# Shaping a minibinder for a bacterial PIN domain nuclease

The target is the PIN domain nuclease of a bacterial toxin-antitoxin system: MKLLLDTQAFLWMQVSPERLGPKAIRLVQDPANELLLSSASSWEIAIKYAIDKLPLPEPPSKYVPDRMASSGVTALPIAHSHALHVADLPQHHRDPFDRLIIAQARMDRLTVLTADRTFDKYDVKVRWAA

The starting design is an 84-residue minibinder: SIKERIRGALEDVRRAMGKGSEPAKFKIGLAQRKVKRFGDSASPEARERLLELLKAHARRAAELNPESKEEIERLLREAEEVIA

Co-folded model of the target and the binder:
């Protein structure tokens, strides 16, 4: 399957894989699954790093691509249609990064790997990170 | 095949790592996934890239596991001889 990682799941894979549930570990290690990271997550990481809310051992412009490569995670770019689709989503989240991830998953028919139970309130396939 | 040999060597490295190394073992699992998804491995260039992947993970595992460092380095040398 095509598995879209939310930002937290991606970061857990890098620094805290023990926080992943056993089903999530099997999913991300299964070679039949494609692992994707949205540009929305890269943007969230960059912002949080810049405002000192996410410490990283190196700048995001090196950290994120290096960790995507070493973890076998493929880039998912944001199209204009993804960004505009956010307007059609119900108002369950205020986080613009999560809303964009949900919009991409709906339009591209991706399954989201997340620990955030709020994702279950949308018309999107979810697998639990924890 | 070279992919199977590399995955086997990664598994041997994973098993040589001690208890309490679960985050490092998880990363070996991701490396094994990458090897299985690796494309055509028939060319000398592909062979070199697969060996580099094995070397990187084995050396990192040895750094994180001083008690097993010599065993891991031996496993790497043996794998390089078989694959070369």
């Amino acid at each position: 399957m095509k598995l879209l990682l939310d930002t937290q799941a991606f970061l857990w894979m890098q620094v805290s894989p023990e926080r992943l549930g056993p089903k999530a570990i099997r999913l991300v290690q299964d070679p039949a699954n494609e692992l994707l990271l949205s540009s929305a997550s890269s943007w969230e990481i960059a912002i949080k790093y810049a405002i000192d809310k996410l410490p990283l051992p190196e700048p995001p412009s090196k950290y994120v691509p290096d960790r995507m490569a070493s973890s076998g995670v493929t880039a998912l770019p944001i199209a204009h249609s993804h960004a505009l689709h956010v307007a059609d989503l119900p108002q369950h989240h205020r986080d613009p990064f999560d809303r964009l991830i949900i919009a991409q998953a709906r339009m591209d028919r991706l399954t989201v790997l997340t620990a955030d139970r709020t994702f279950d309130k949308y018309d999107v396939k979810v697998r639990w990170a924890a | 095949s070279i992919k199977e040999r590399i995955r086997g060597a990664l598994e041997d490295v994973r098993r040589a790592m001690g208890k309490g190394s679960e985050p490092a073992k998880f990363k070996i699992g991701l490396a094994q996934r990458k090897v299985k998804r690796f494309g055509d491995s028939a060319s000398p260039e592909a062979r070199e890239r697969l060996l580099e992947l094995l070397k990187a993970h084995a050396r990192r595992a040895a750094e994180l596991n001083p008690e097993s460092k010599e065993e891991i380095e031996r496993l790497l040398r043996e794998a390089e001889e078989v694959i070369a």

The binder's second helix lies across a site made of target helices, loops and a short stretch of strand. Binder F26 and L30 meet a mostly hydrophobic patch around target M13 and V28, while nearby lysines and arginines hydrogen-bond to the target backbone. All structures and binding effects here come from a computer model's assessment of the interface, and none is measured. Substitutions always refer to the binder.

## Helix 1 and the contact face of helix 2

A9, in binder helix 1, has no stable contact with the target. Would A9I be worth keeping? No, predicted binding declines sharply, and the model cannot place the binder reliably. The contacts do not explain why.

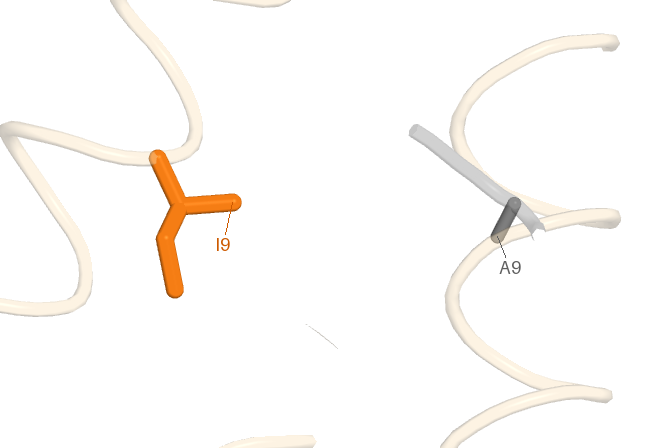
A9I is overlaid on the earlier pose, with the old side chain gray and the new one orange; target residues, blue in other close-ups, are too distant to appear. These views use one predicted model apiece and draw its polar contacts as dashes; a bond that most other predictions lack is treated as absent in the text.

In helix 2, G29 grazes target Q29, L30 rests against target M13, V28 and S71, and K34 bonds to the backbone of target A69 while touching G72. Does G29D/L30I/K34R improve binding? No, it is predicted to make binding far worse, leaving no dependable pose. A new charge or a branched side chain may fit poorly, but the three effects cannot be separated.

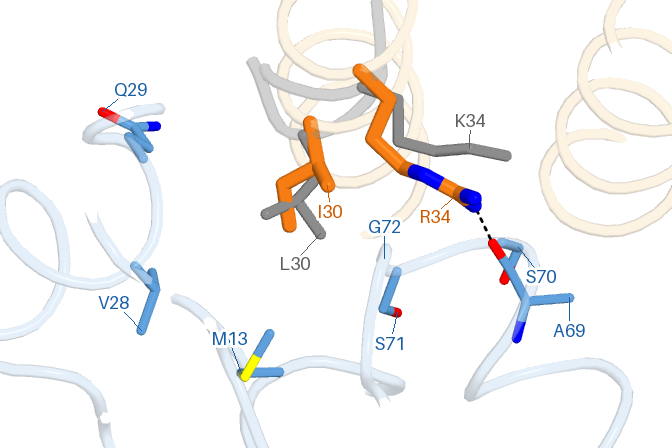
K34R and L30I are shown with target M13, V28, Q29 and A69 through G72.

Binder P23 touches target P17, binder K36 touches target P31, and S68 in helix 4 makes no lasting contact. What is the expected affinity change for P23A/K36A/S68A? An increase, making this variant the current lead. A23 and A36 keep the same partners, although K34 loses its touch on target G72. Alanine favors helices, so the substitutions may together steady the binder.

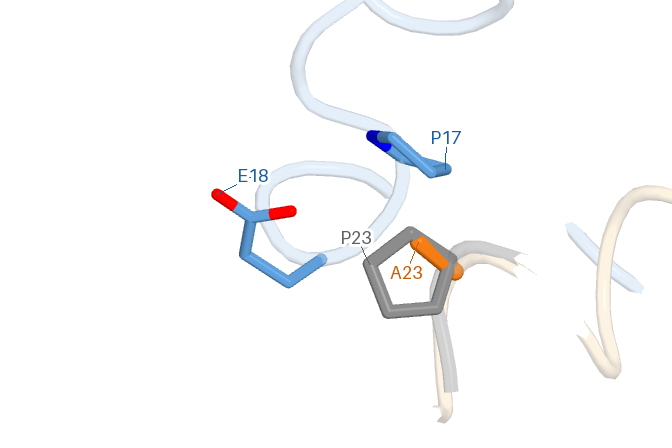
P23A is shown beside target P17 and E18.

Binder F26 nestles among target M13, P17, L20, I25, V28 and Q29. Nearby, A23 touches target P17 and K27 bonds to the backbone of target Q14. With A23S/F26N/K27E, does the binder become less sticky? Yes, much less in the prediction, and no credible pose remains. Putting a small polar group in the ring's hydrophobic pocket is a plausible cause, though the other substitutions may contribute.

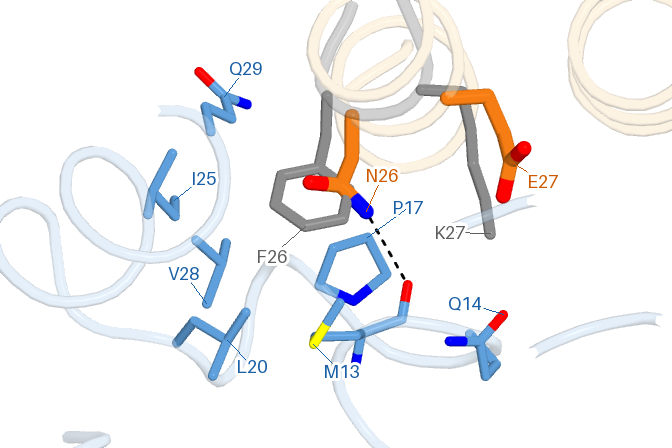
F26N and K27E appear with target M13, Q14, P17, L20, I25, V28 and Q29.

Binder K27 and K34 bond to the target backbone at Q14 and A69, respectively. Does K27Y/K34L send binding up or down, or leave it flat? Far down, as modelled. Y27 keeps the bond and adds contact with target P17, while L34 only brushes the surface. Binder L53 and H57 reach target S70, but L30 leaves target M13 and V28, suggesting an unfavorable shift in seating.

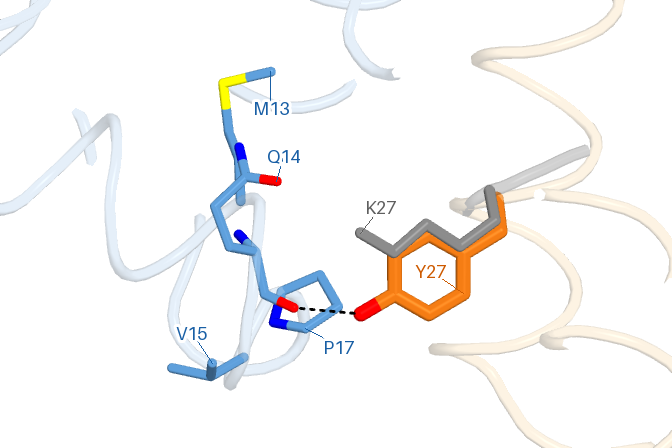
K27Y is shown with target M13, Q14, V15 and P17.

Binder L30 sits on the hydrophobic patch. R33 lies along target Q29, D30, P31 and L35, bonding to the target backbone at D30, N33 and G72. Would L30W/R33I be worth adopting? No, computed binding falls steeply, with no reliable pose. Tryptophan may be too large, and an isoleucine side chain cannot replace arginine's hydrogen bonds.

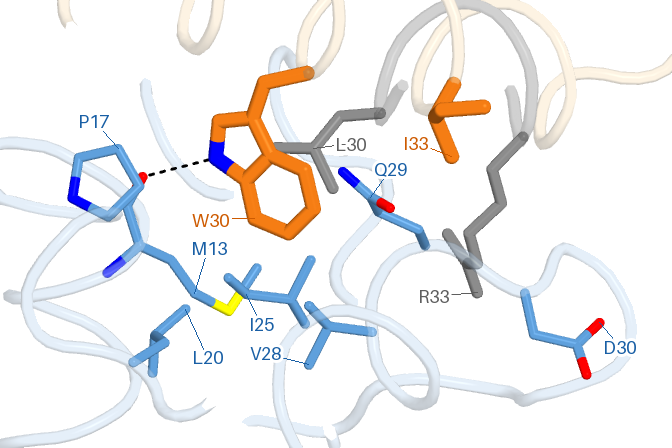
R33I and L30W appear with target residues including M13, V28, Q29 and D30.

Binder R14 grazes target Q29, F26 fills its pocket, and R37 rests on target P31 and bonds to its backbone. Does R14A/F26Y/R37I improve binding? No, the prediction is much worse, and the binder's placement becomes uncertain. Burying a tyrosine hydroxyl and losing the arginine bond could each be costly.

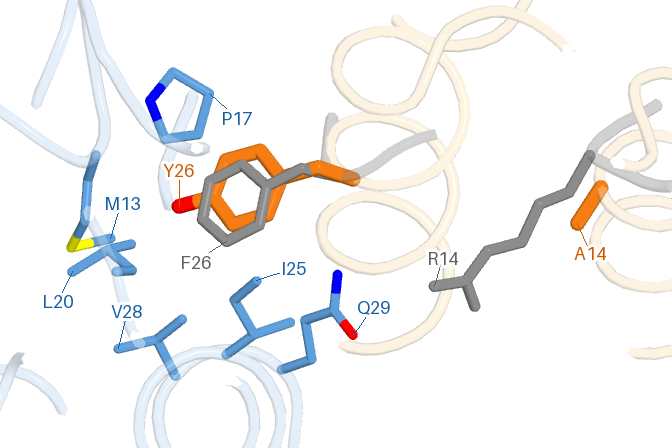
F26Y and R14A are shown with target M13, P17, L20, I25, V28 and Q29.

What affinity change is expected for F26I/R37S, which replaces the same pocket ring and the same arginine at target P31? A large decrease, again without a trustworthy pose. Hydrophobicity alone may not replace phenylalanine's shape, although the loss of R37 clouds that inference.

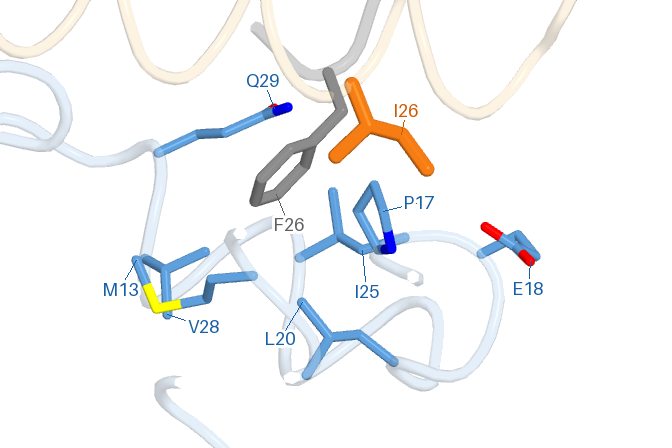
F26I appears among target residues including M13, P17, L20, I25 and V28.

Binder K27 bonds to the backbone of target Q14. With K27Y alone, does the binder become less sticky? Yes, far less by the model's estimate. Y27 retains the bond and touches target P17, and binder L53 and H57 again reach target S70. However, L30 loses target V28 and K34 loses its bond to target A69, so tyrosine by itself seems enough to shift the binder.

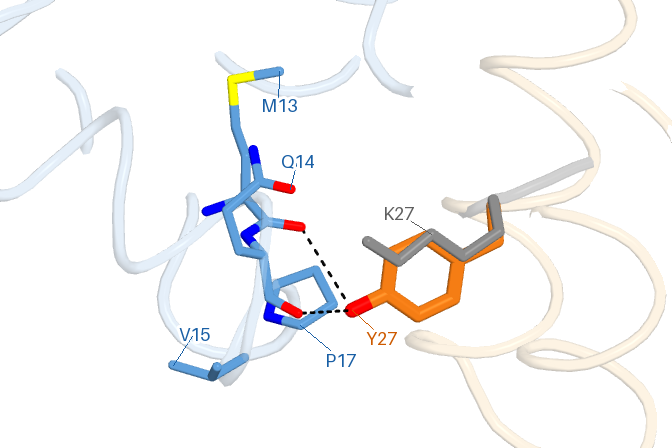
The single substitution K27Y is drawn with target M13, Q14, V15 and P17.

## The rim and the neighboring helices

Binder K25 and G29 skim target Q29, and A36 touches target P31. Is binding up, down or flat with K25E/G29I/A36K? Predicted binding is far down, with no settled pose. The starting design accommodates K36, so suspicion falls more on the bulk at 29 or the charge reversal at 25.

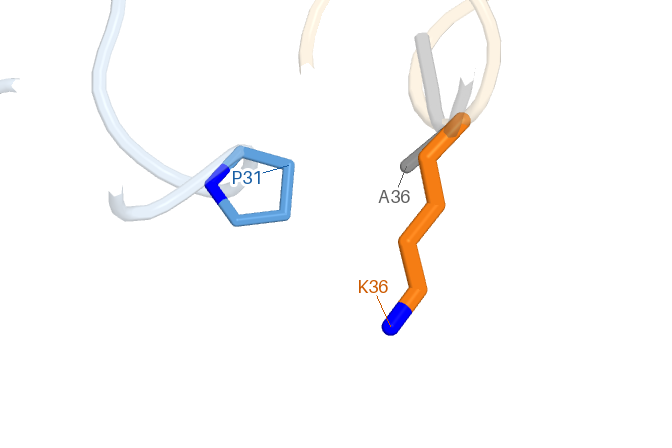
A36K is shown beside target P31.

Binder A9 still has no regular partner on the target. Would A9I be worth keeping in the current lead? No, modelled binding declines greatly. I9 makes no stable contact either, so the cause may be crowding within the binder, which the interface contacts cannot confirm.

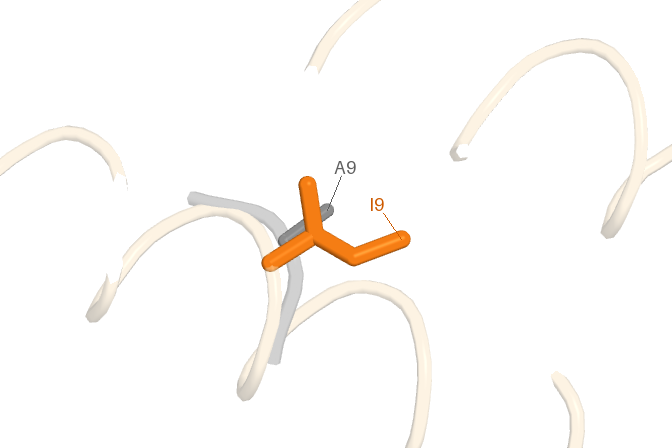
A9I is shown with no target residue near enough to draw.

H57, in binder helix 3, has no persistent target contact. Does H57I improve binding? Yes, it is predicted to, and this variant becomes the current lead. I57 has no steady partner either, so the benefit is probably indirect. Binder D12 now bonds to target S70 and L30 reaches target Q29, while A23 leaves target P17 and binder R15 approaches the like-charged target R67.

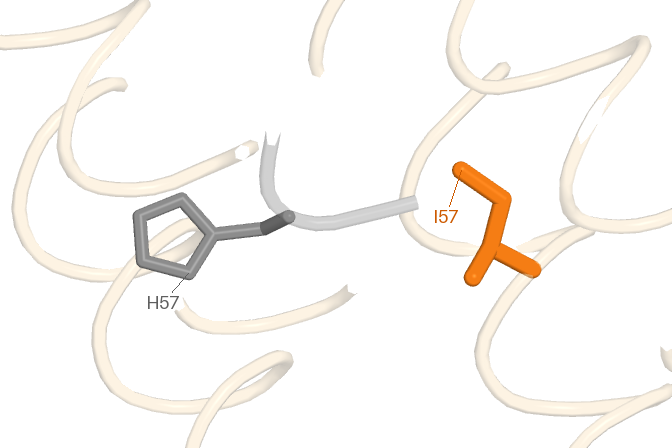
H57I is shown with the old binder overlaid on the new pose and no target residue within drawing range.

Binder K27 now bonds to the backbone of target M13. What is the expected affinity change for K27Y in this setting? A large decrease. Y27 engages target Q14 and P17, but the new D12 and L30 contacts disappear and binder R60 nears target R67, another positive charge. The ring again appears to gain local contact at the expense of the wider fit.

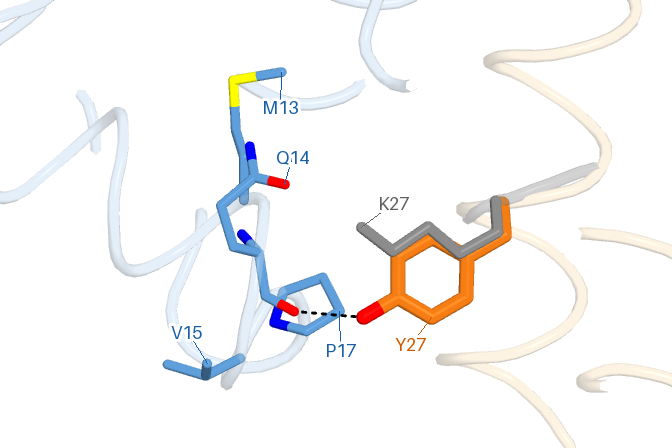
K27Y appears alongside target M13, Q14, V15 and P17.

Binder K19 lightly touches target Q14 and V15, and K34 bonds to the backbone of target A69. Does K19E/K34L make the binder less sticky? No, it is predicted to be stickier, and both substitutions join the current lead. E19 has no stable contact, L34 grazes target A69, S70 and G72, and L30 loses target Q29 and S71. These contacts do not explain the gain, but the result suggests that tyrosine is the main liability in K27Y/K34L.

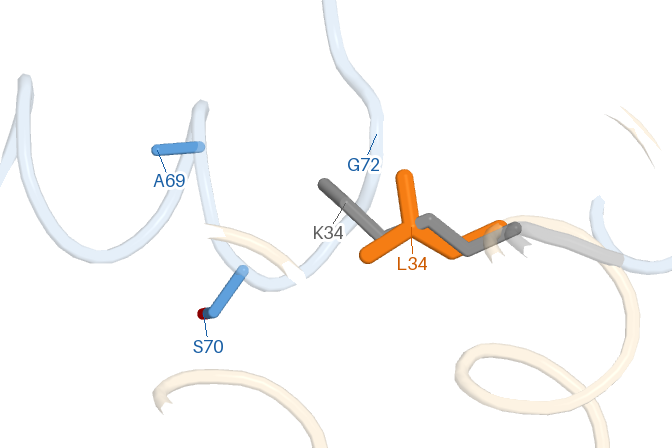
K34L is shown with target A69, S70 and G72.

## Charged side chains on helices 1 and 2

The target backbone accepts bonds from binder K27 at M13 and Q14, from R33 at D30, N33 and G72, and from R37 at P31 and N33. Is binding up, down or flat with K27W/R33H/R37Y? Far down in the prediction, with no convincing pose. Rigid rings probably cannot reproduce the reach of these flexible hydrogen-bond donors.

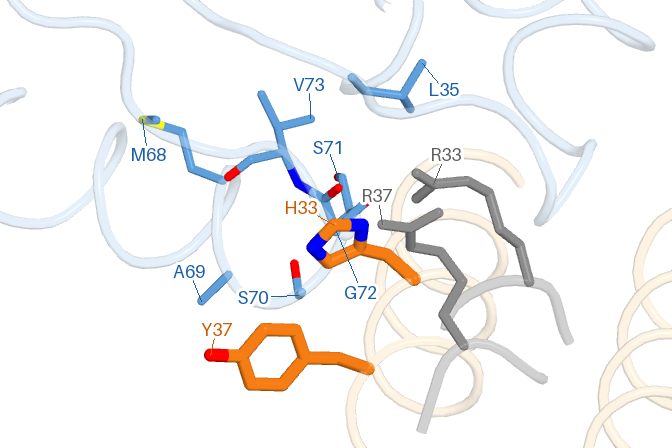
R33H and R37Y are overlaid on the earlier pose, with target L35 and M68 through V73.

Binder D12 bonds to target S70, while R15 sits near the positive target R67. Would D12N/R15M be worth adopting? No, computed binding drops heavily. Neither new residue holds a contact, and binder R5 leaves target A69, despite added packing by binder A23, L30 and I57. Losing the D12 bond may outweigh any relief of repulsion.

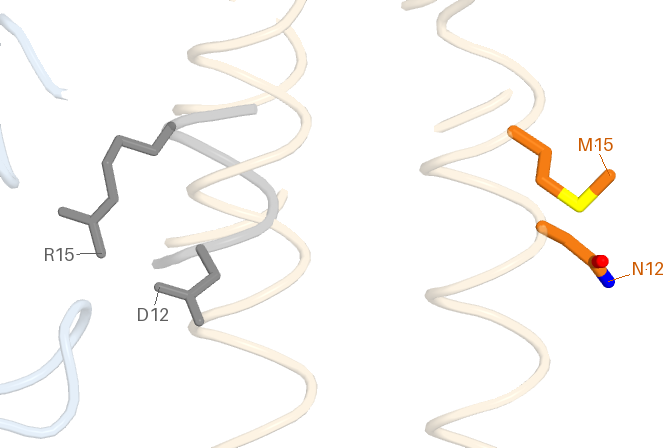
D12N and R15M are shown with the old binder overlaid on the new pose and no target residue close enough to draw.

Binder R5 rests against target A69. Does R5W improve binding? No, it is predicted to be roughly neutral, so R5 stays. W5 touches the same alanine, suggesting that either side chain can supply this modest contact.

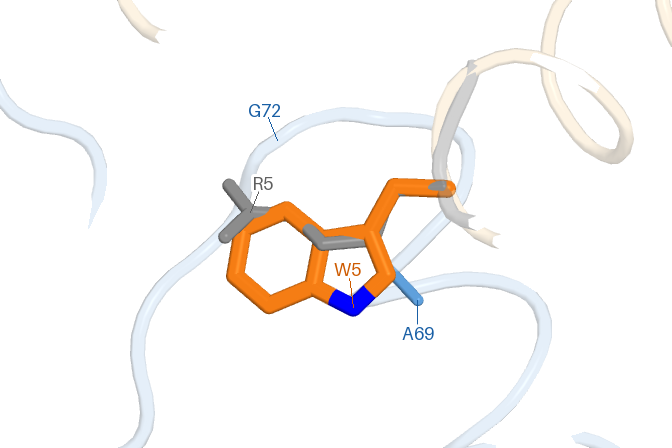
R5W is shown near target A69 and G72.

Binder K27 bonds to the backbone of target M13 and Q14. What affinity change is expected for K27P? A large decrease. P27 holds no contact, and binder R5 and D12 lose their partners, although A23, L30 and I57 gain some packing. Proline cannot donate these hydrogen bonds and may also distort helix 2.

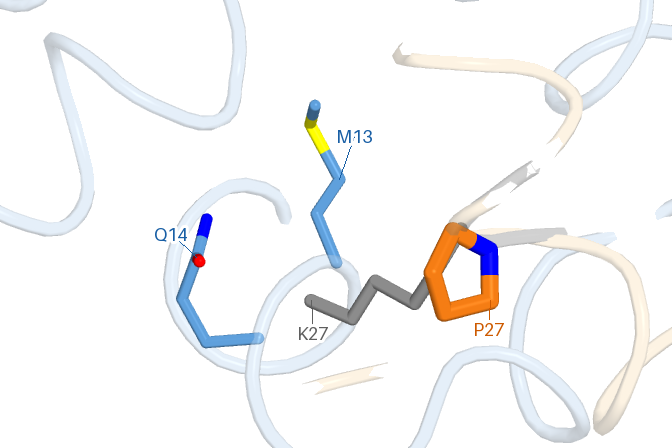
K27P is shown with target M13 and Q14.

## The interface as a whole

The best design carries K19E/P23A/K34L/K36A/H57I/S68A, has a confidently modelled interface and is predicted to bind far better than the start: SIKERIRGALEDVRRAMGEGSEAAKFKIGLAQRLVARFGDSASPEARERLLELLKAIARRAAELNPEAKEEIERLLREAEEVIA

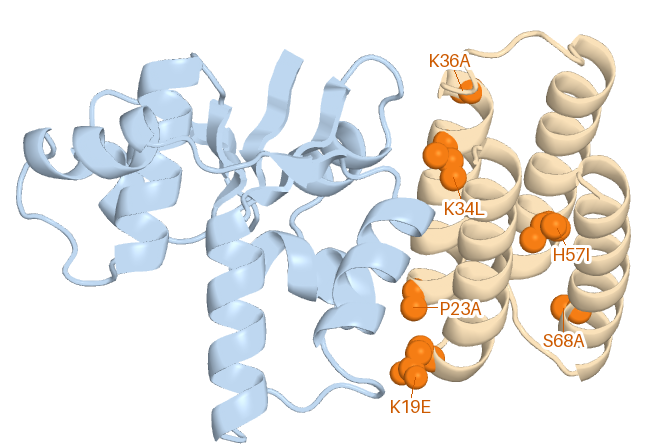
The final complex shows the target in pale blue, the binder in pale orange and the side chains that differ from the start as orange spheres.

What does this target want from a binder? The predictions favor a hydrophobic center, with phenylalanine at binder position 26 and leucine at 30 covering target M13 and V28. Around it they favor long hydrogen-bond donors, K27, R33 and R37, reaching the target backbone, plus D12 bonding to target S70. The evidence is clearest for K27, since the others change only in combination.

The predicted gains come from outside this center: alanines at 23, 36 and 68 as a group, isoleucine at 57, and E19 together with L34. The predictions argue against tyrosine or proline at 27, isoleucine at 9, and combinations that replace G29, the central hydrophobic pair or the backbone-binding arginines.